# A minibinder against a nuclear transport factor 2 family protein

An aspartate in a loop stood out at this site, a negative charge beside a helical patch of small and nonpolar side chains. It belonged to the target, a nuclear transport factor 2 family protein from Comamonadaceae. No experiments stand behind the structures or binding outcomes described here; all are computed predictions.

Target sequence: MQDTKLADVVKAYCGAYVAEDRALAEALLADDFTFTSPNDHGIDKATYFERCWPNGDSRHQQQVESIIVDGDRACVTYTCETAEGKSFRNAEFITFRGERIASVNVYFGPAYEDGTPL

Starting 94-residue binder: GRFRFRQLLYYIAYALKRAKDKERLEEIVRNAAGSMSEEDLREFLEEFNFSPEQREALRRLLAKKDPAEALREFAKSMSEEELREFLEELIRFV

Backbone model:
């Protein structure tokens, strides 16, 4: 039961990103949310929305492949495609506080185009 | 054809449950449509099981508007209850 609820939260978060529904994403993230990636190191919620949230300038084609939930943690894998036709595959390691996302750690796959690494 | 953007369906399902009024329902349609390519939108409009009245209304809009704008105007023309039923049917379409 808990795993199903948390998987739904991850799905909603991914969906809000694709739909660019910031208000929904803000509701899904804990107040003390932190975001980490190769480019950002433990940034807070406000900074995450400033730097990382889509701004409507590019197409966001994200296709979730897998979601695995274990206790208060999840991993989601997905493929993204830019408007320029570049692709990459990412994994995100997610922690929860209750039913809100407490942290996201992003691991980038290399970019590729037409199946060829860039 | 298959509905190719499962993430938008997750978004719609989650957001619909929390929508309190027609303005929010219209926003859900706008966000989802704005995130789809024109090709994917046209495929959706052809495959979805619209009523004859709905299909005719969409046809008229598509004669003058791109698919995303046509779908947004189509949603505006519906009552809150009609739009809620449309979105519920959309979730079940896939």
């Amino acid at each position: 039961m808990q795993d199903t609820k948390l998987a739904d939260v991850v799905k909603a978060y991914c969906g809000a990103y694709v739909a660019e529904d910031r208000a929904l994403a803000e509701a899904l993230l804990a107040d003390d949310f932190t975001f980490t990636s190769p480019n950002d190191h433990g940034i807070d919620k406000a900074t995450y929305f400033e730097r990382c949230w889509p701004n409507g300038d590019s197409r966001h084609q994200q296709q979730v492949e897998s979601i695995i939930v274990d206790g208060d943690r999840a991993c989601v894998t997905y493929t993204c495609e830019t408007a320029e036709g570049k692709s990459f595959r990412n994994a995100e390691f997610i922690t929860f506080r209750g039913e809100r996302i407490a942290s996201v750690n992003v691991y980038f796959g290399p970019a590729y185009e037409d199946g060829t690494p860039l | 054809g298959r509905f190719r953007f499962r993430q938008l369906l997750y978004y719609i399902a989650y957001a619909l449950k929390r929508a309190k009024d027609k303005e929010r329902l219209e926003e859900i349609v706008r966000n989802a449509a704005g995130s789809m390519s024109e090709e994917d939108l046209r495929e959706f409009l052809e495959e979805f099981n619209f009523s004859p009245e709905q299909r005719e209304a969409l046809r008229r809009l598509l004669a003058k508007k791109d698919p995303a704008e046509a779908l947004r105007e189509f949603a505006k023309s519906m009552s809150e209850e009609e739009l809620r039923e449309f979105l519920e049917e959309l979730i079940r379409f896939v």

The binder's first helix made most of the initial contacts, through Gln7, Leu8, Tyr10, Tyr11 and Tyr14. Its second helix contributed Asn31, Ser35 and Arg24, which formed a salt bridge with that aspartate, target Asp21. Each step changed the baseline, meaning the best design so far.

## Step 1: Q7L and Y11I

When Q7L and Y11I were introduced, predicted binding declined sharply. Binder Gln7 had hydrogen-bonded to the backbone of target Gln62. Binder Tyr11 had covered target Gly15, Ala19 and Leu24 while hydrogen-bonding to Asp21. Neither aliphatic replacement could supply these bonds, which may explain why the variant had no reliable placement, although the two effects could not be separated.

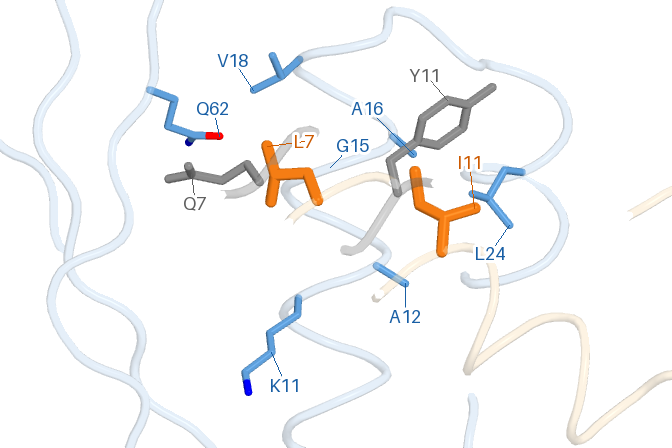
Q7L and Y11I, with old side chains gray, new ones orange, and target residues including Gly15, Val18, Leu24 and Gln62 blue. In every panel, a dashed line is a polar contact in that particular model; the text goes by what most predictions agree on, which may be fewer bonds.

## Step 2: N31V

According to the prediction, the N31V variant bound far worse than the baseline. Binder Asn31 had rested against target Ala19, and with valine no convincing complex emerged. A branched, nonpolar side chain may have fitted this helical position poorly.

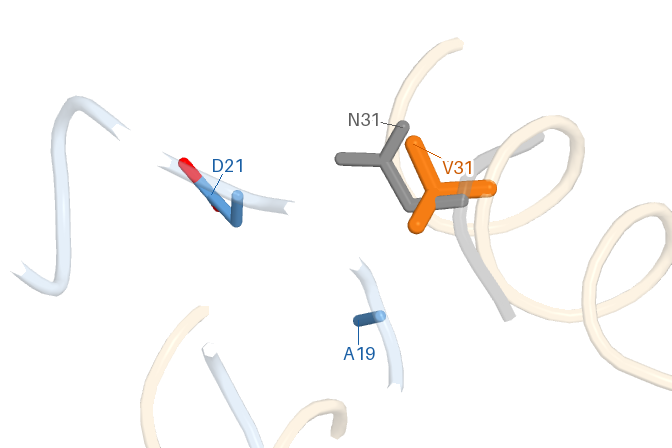
N31V beside target Ala19 and Asp21.

## Step 3: N31E

Introduced into this binder, N31E severely impaired modelled binding. Replacing the asparagine that met target Ala19 again left the binding arrangement uncertain. Glutamate might have been repelled by target Asp21, but valine's failure suggested a broader preference for a compact, neutral, polar side chain.

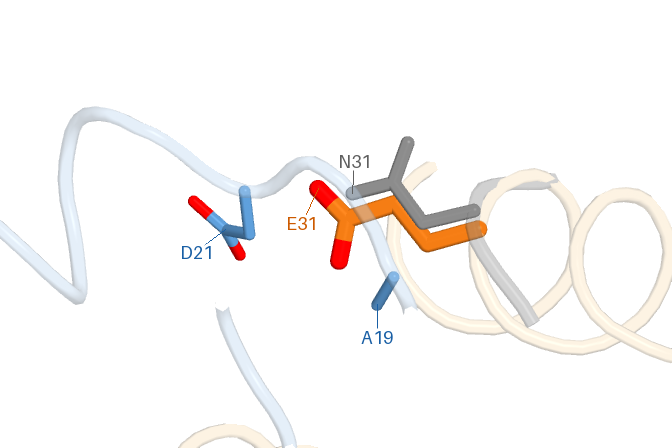
N31E laid onto the earlier design's pose, near target Ala19 and Asp21.

## Step 4: Y10H and S37A

With Y10H and S37A, the computed interface was likely far worse than the baseline's. Binder Tyr10 had leaned on target Lys11, whereas binder Ser37, in a loop, had no lasting contact. The variant could not be positioned reliably. A smaller ring may have covered the lysine less well, but neither change was tested alone.

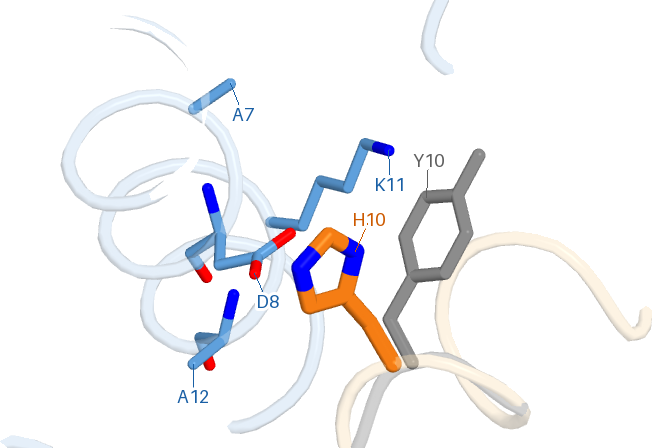
Y10H laid onto the earlier design's pose, with target Ala7, Asp8, Lys11 and Ala12.

## Step 5: S35W

S35W seemed to leave predicted affinity much lower. Binder Ser35 had sat against target Val18 and hydrogen-bonded to its backbone. Tryptophan gave no dependable bound structure, plausibly because its large ring system had no room there.

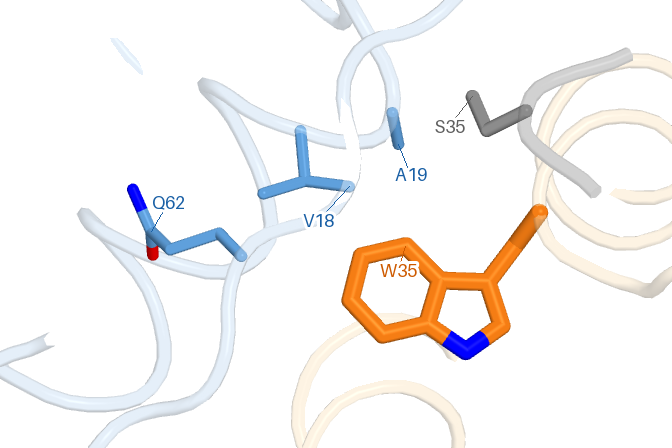
S35W with target Val18, Ala19 and Gln62.

## Step 6: S35G

The S35G variant's affinity was estimated to be higher than the baseline's, and the change was carried forward. Glycine gave up serine's hydrogen bond and only grazed target Val18. Together with the tryptophan result, this suggested that leaving room for the target mattered more here than a polar contact.

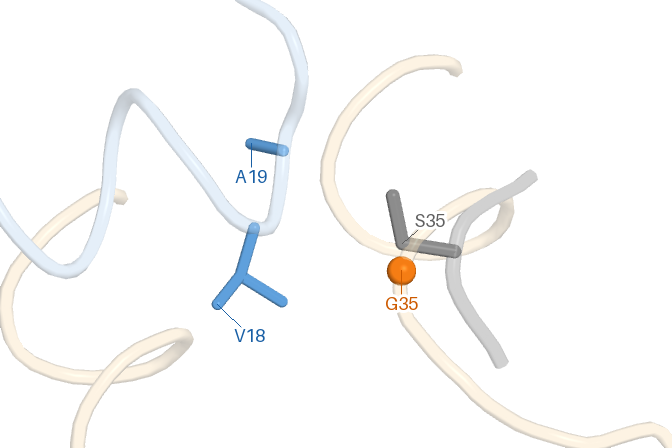
S35G beside target Val18 and Ala19.

## Step 7: R4K and S37K

When R4K and S37K were introduced into the binder's loops, predicted binding improved, and both joined the baseline. Binder Arg4 had brushed target Gln61 and Gln63, while Lys4 brushed only Gln63. Binder Lys37 reached target Gln61, where the shorter serine had made no persistent contact. This step alone could not assign the gain to either lysine.

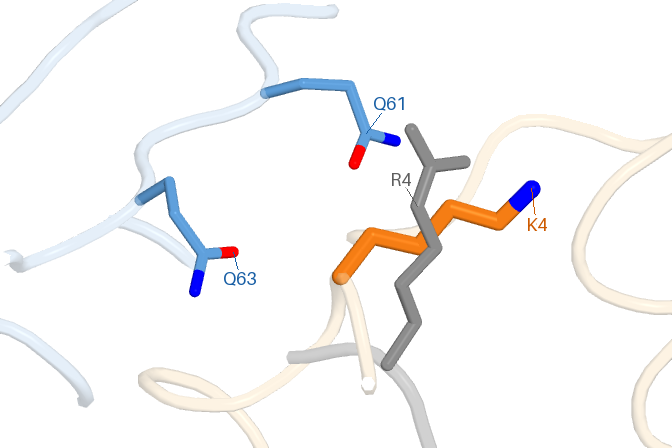
R4K near target Gln61 and Gln63.

## Step 8: Y10Q

The Y10Q variant was predicted to bind worse than the baseline. Glutamine retained tyrosine's contact with target Lys11 and added Asp8 and Ala12. Meanwhile, binder Gln7 traded target Val18 and Gln63 for Lys11 and Gly15, and binder Tyr11 picked up target Ala16. The new contacts apparently did not compensate for losing the aromatic ring or rearranging its neighbours.

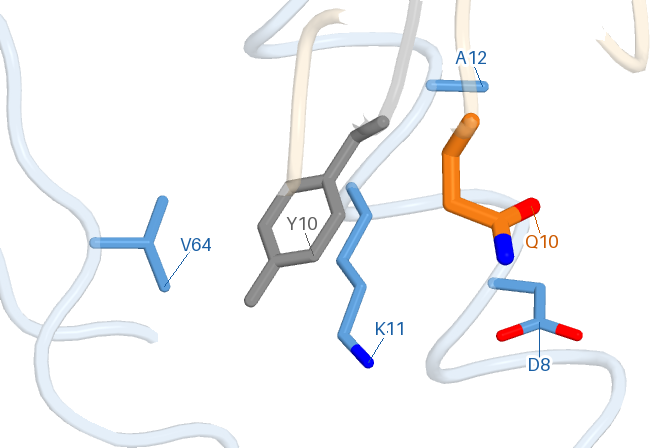
Y10Q among target Asp8, Lys11, Ala12 and Val64.

## Step 9: K4R and F5L

Together, K4R and F5L greatly impaired computed binding. The restored binder Arg4 lay against target His60 and Gln61, hydrogen-bonding to the His60 backbone. Binder Leu5 lost phenylalanine's faint contact with target Gln61, while binder Phe3 gained target Gln63.

Binder Gln7 also left target Val18 and switched its hydrogen bond from the Gln62 backbone to that of Val64. Disturbing this anchor may have outweighed the additions, though neither change could be blamed individually.

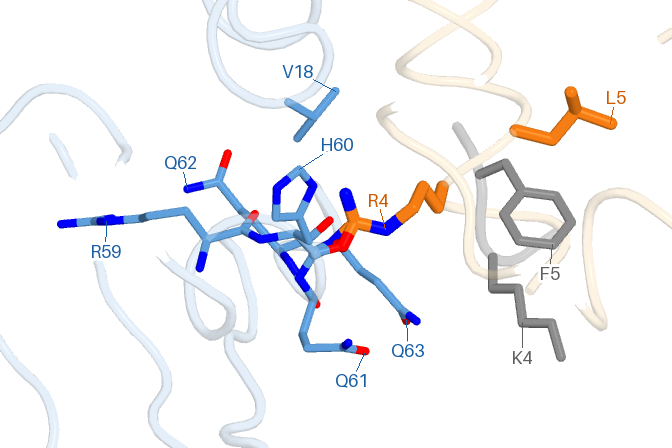
K4R and F5L with target Val18 and the stretch from Arg59 to Gln63.

## Step 10: Q7N

The modelled interface with Q7N was likely better than the baseline's, and the change was kept. Binder Gln7 had hydrogen-bonded only to the backbone of target Gln62. Asn7 bonded to the backbones of both target Gln62 and Val64, and to the Gln62 side chain. It lost target Cys14 but stayed against Val18, Gln63 and Val64.

Binder Tyr10 now reached target Val64 as well. An amide shorter by one methylene apparently matched the strand's available backbone groups better.

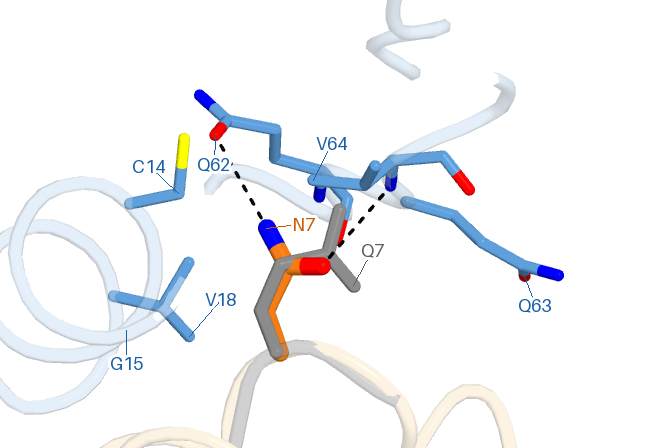
Q7N with target Cys14, Gly15, Val18, Gln62, Gln63 and Val64.

## Step 11: K37S

K37S appeared to leave predicted affinity about where it was, so the baseline kept Lys37. Returning to serine removed the contact with target Gln61 at no evident cost. This hinted that R4K had mattered more in step 7, although its sparse contacts did not explain why.

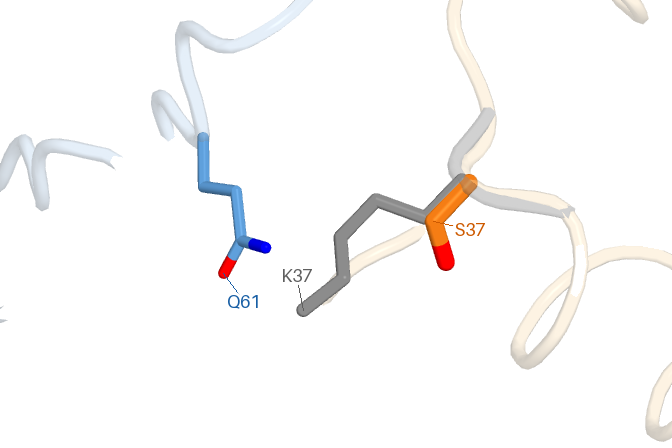
K37S beside target Gln61.

## Step 12: S51T

The S51T variant's affinity was estimated to be close to the baseline's, and it was not adopted. Neither serine nor threonine at this binder loop position engaged the target consistently, so the extra methyl group presumably had little to act on.

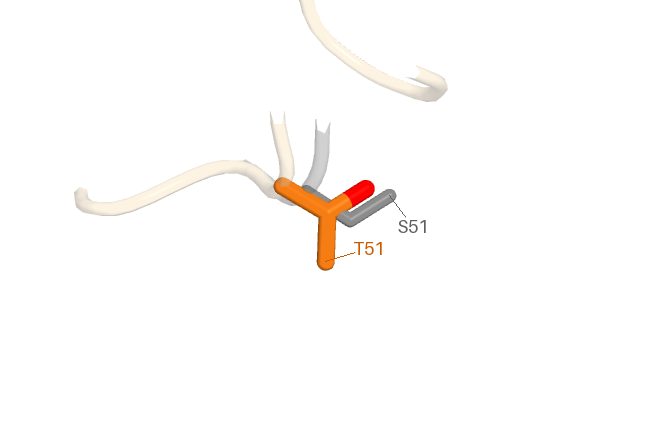
S51T, with no target residue close enough to draw.

## Step 13: K37S and A63E

When K37S and A63E were introduced, predicted binding held roughly steady, and the baseline stood. Binder Ser37 only skimmed target Gln61, which gained a hydrogen bond from binder Asp40. Position 63, in the binder's fourth helix, stayed off the interface as either alanine or glutamate. Exchanging partners at target Gln61 seemed to matter little.

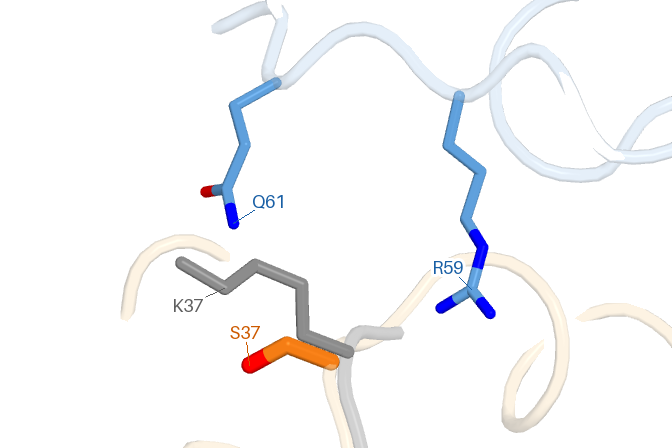
K37S near target Arg59 and Gln61.

## Step 14: Y10H and D40E

According to the prediction, the variant with Y10H and D40E bound far worse than the baseline. Binder His10 kept target Lys11 but lost Val64. Binder Arg6 lost its hydrogen bond to the target Val64 backbone, and binder Asn7 left target Val18.

Glu40, in the binder's third helix, formed a hydrogen bond to target Gln61 that the baseline lacked. Both variants containing Y10H had fared badly, which cast suspicion on histidine without isolating it.

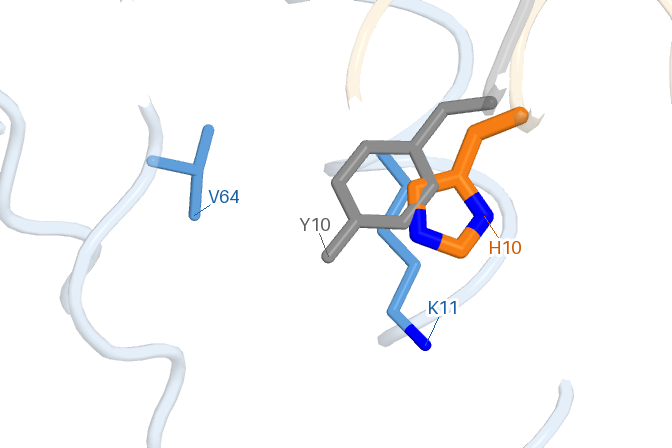
Y10H with target Lys11 and Val64.

## Step 15: R6Y

Placed in the binder's first helix, R6Y impaired modelled binding. Binder Arg6 had lain against target Val64 and hydrogen-bonded to its backbone, whereas tyrosine held no stable contact. The rigid ring probably could not reproduce arginine's flexible reach to the strand.

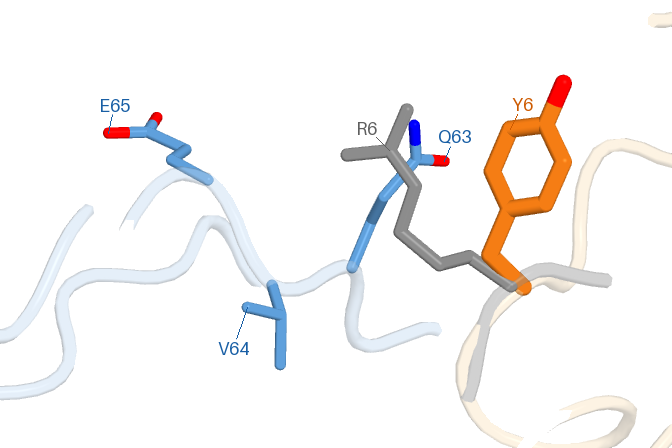
R6Y beside target Gln63, Val64 and Glu65.

## Step 16: G1S

With G1S, the computed interface was likely on a par with the baseline's, and the change was not retained. Neither residue at the binder's amino terminus made sustained contact with the target, consistent with the lack of effect.

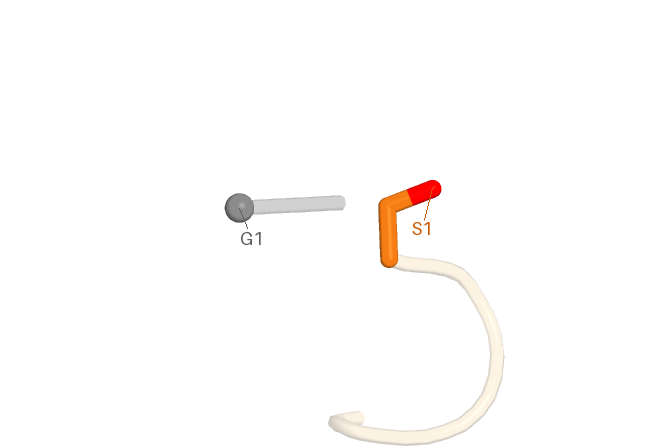
G1S, with the old binder laid onto the new pose and no target residue near enough to draw.

## What the predictions favored

The best design carried R4K, Q7N, S35G and S37K. It was predicted to bind far better than the starting design, with a confidently modelled interface.

Final sequence: GRFKFRNLLYYIAYALKRAKDKERLEEIVRNAAGGMKEEDLREFLEEFNFSPEQREALRRLLAKKDPAEALREFAKSMSEEELREFLEELIRFV

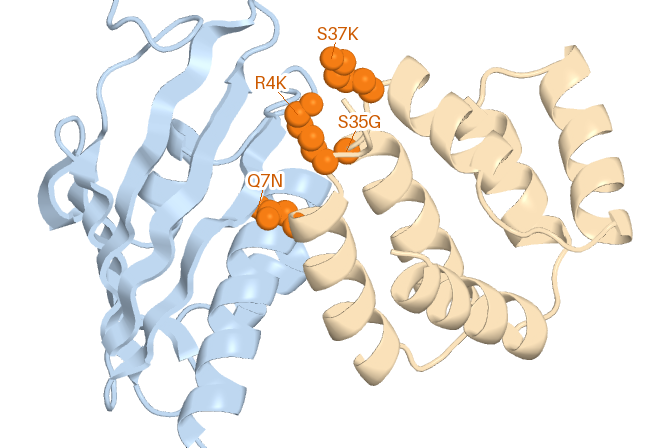
The whole final complex, with the target pale blue, the binder pale orange and side chains that differ from the start as orange spheres.

Against the target's helices, the best model used nonpolar and aromatic side chains. Binder Leu8 covered target Val18 and Ala19, and binder Tyr14 covered target Ala12, Leu24 and Leu28. Binder Tyr11 and Arg24 gave target Asp21 a hydrogen bond and a countercharge. None of these four positions was changed alone.

Along the target's strand, the predictions favored side chains able to bond to backbone: a short amide at binder position 7 and arginine at 6. They also favored tyrosine at binder position 10, spanning target Lys11 and Val64. In the binder's second helix they preferred asparagine at 31 and glycine at 35, next to Gly34, whose backbone hydrogen-bonded to target Arg59.

The predictions argued against bulk at binder position 35, valine or glutamate at 31, and replacing Arg6 or Tyr10. Extra contacts with target Gln61 brought no dependable benefit.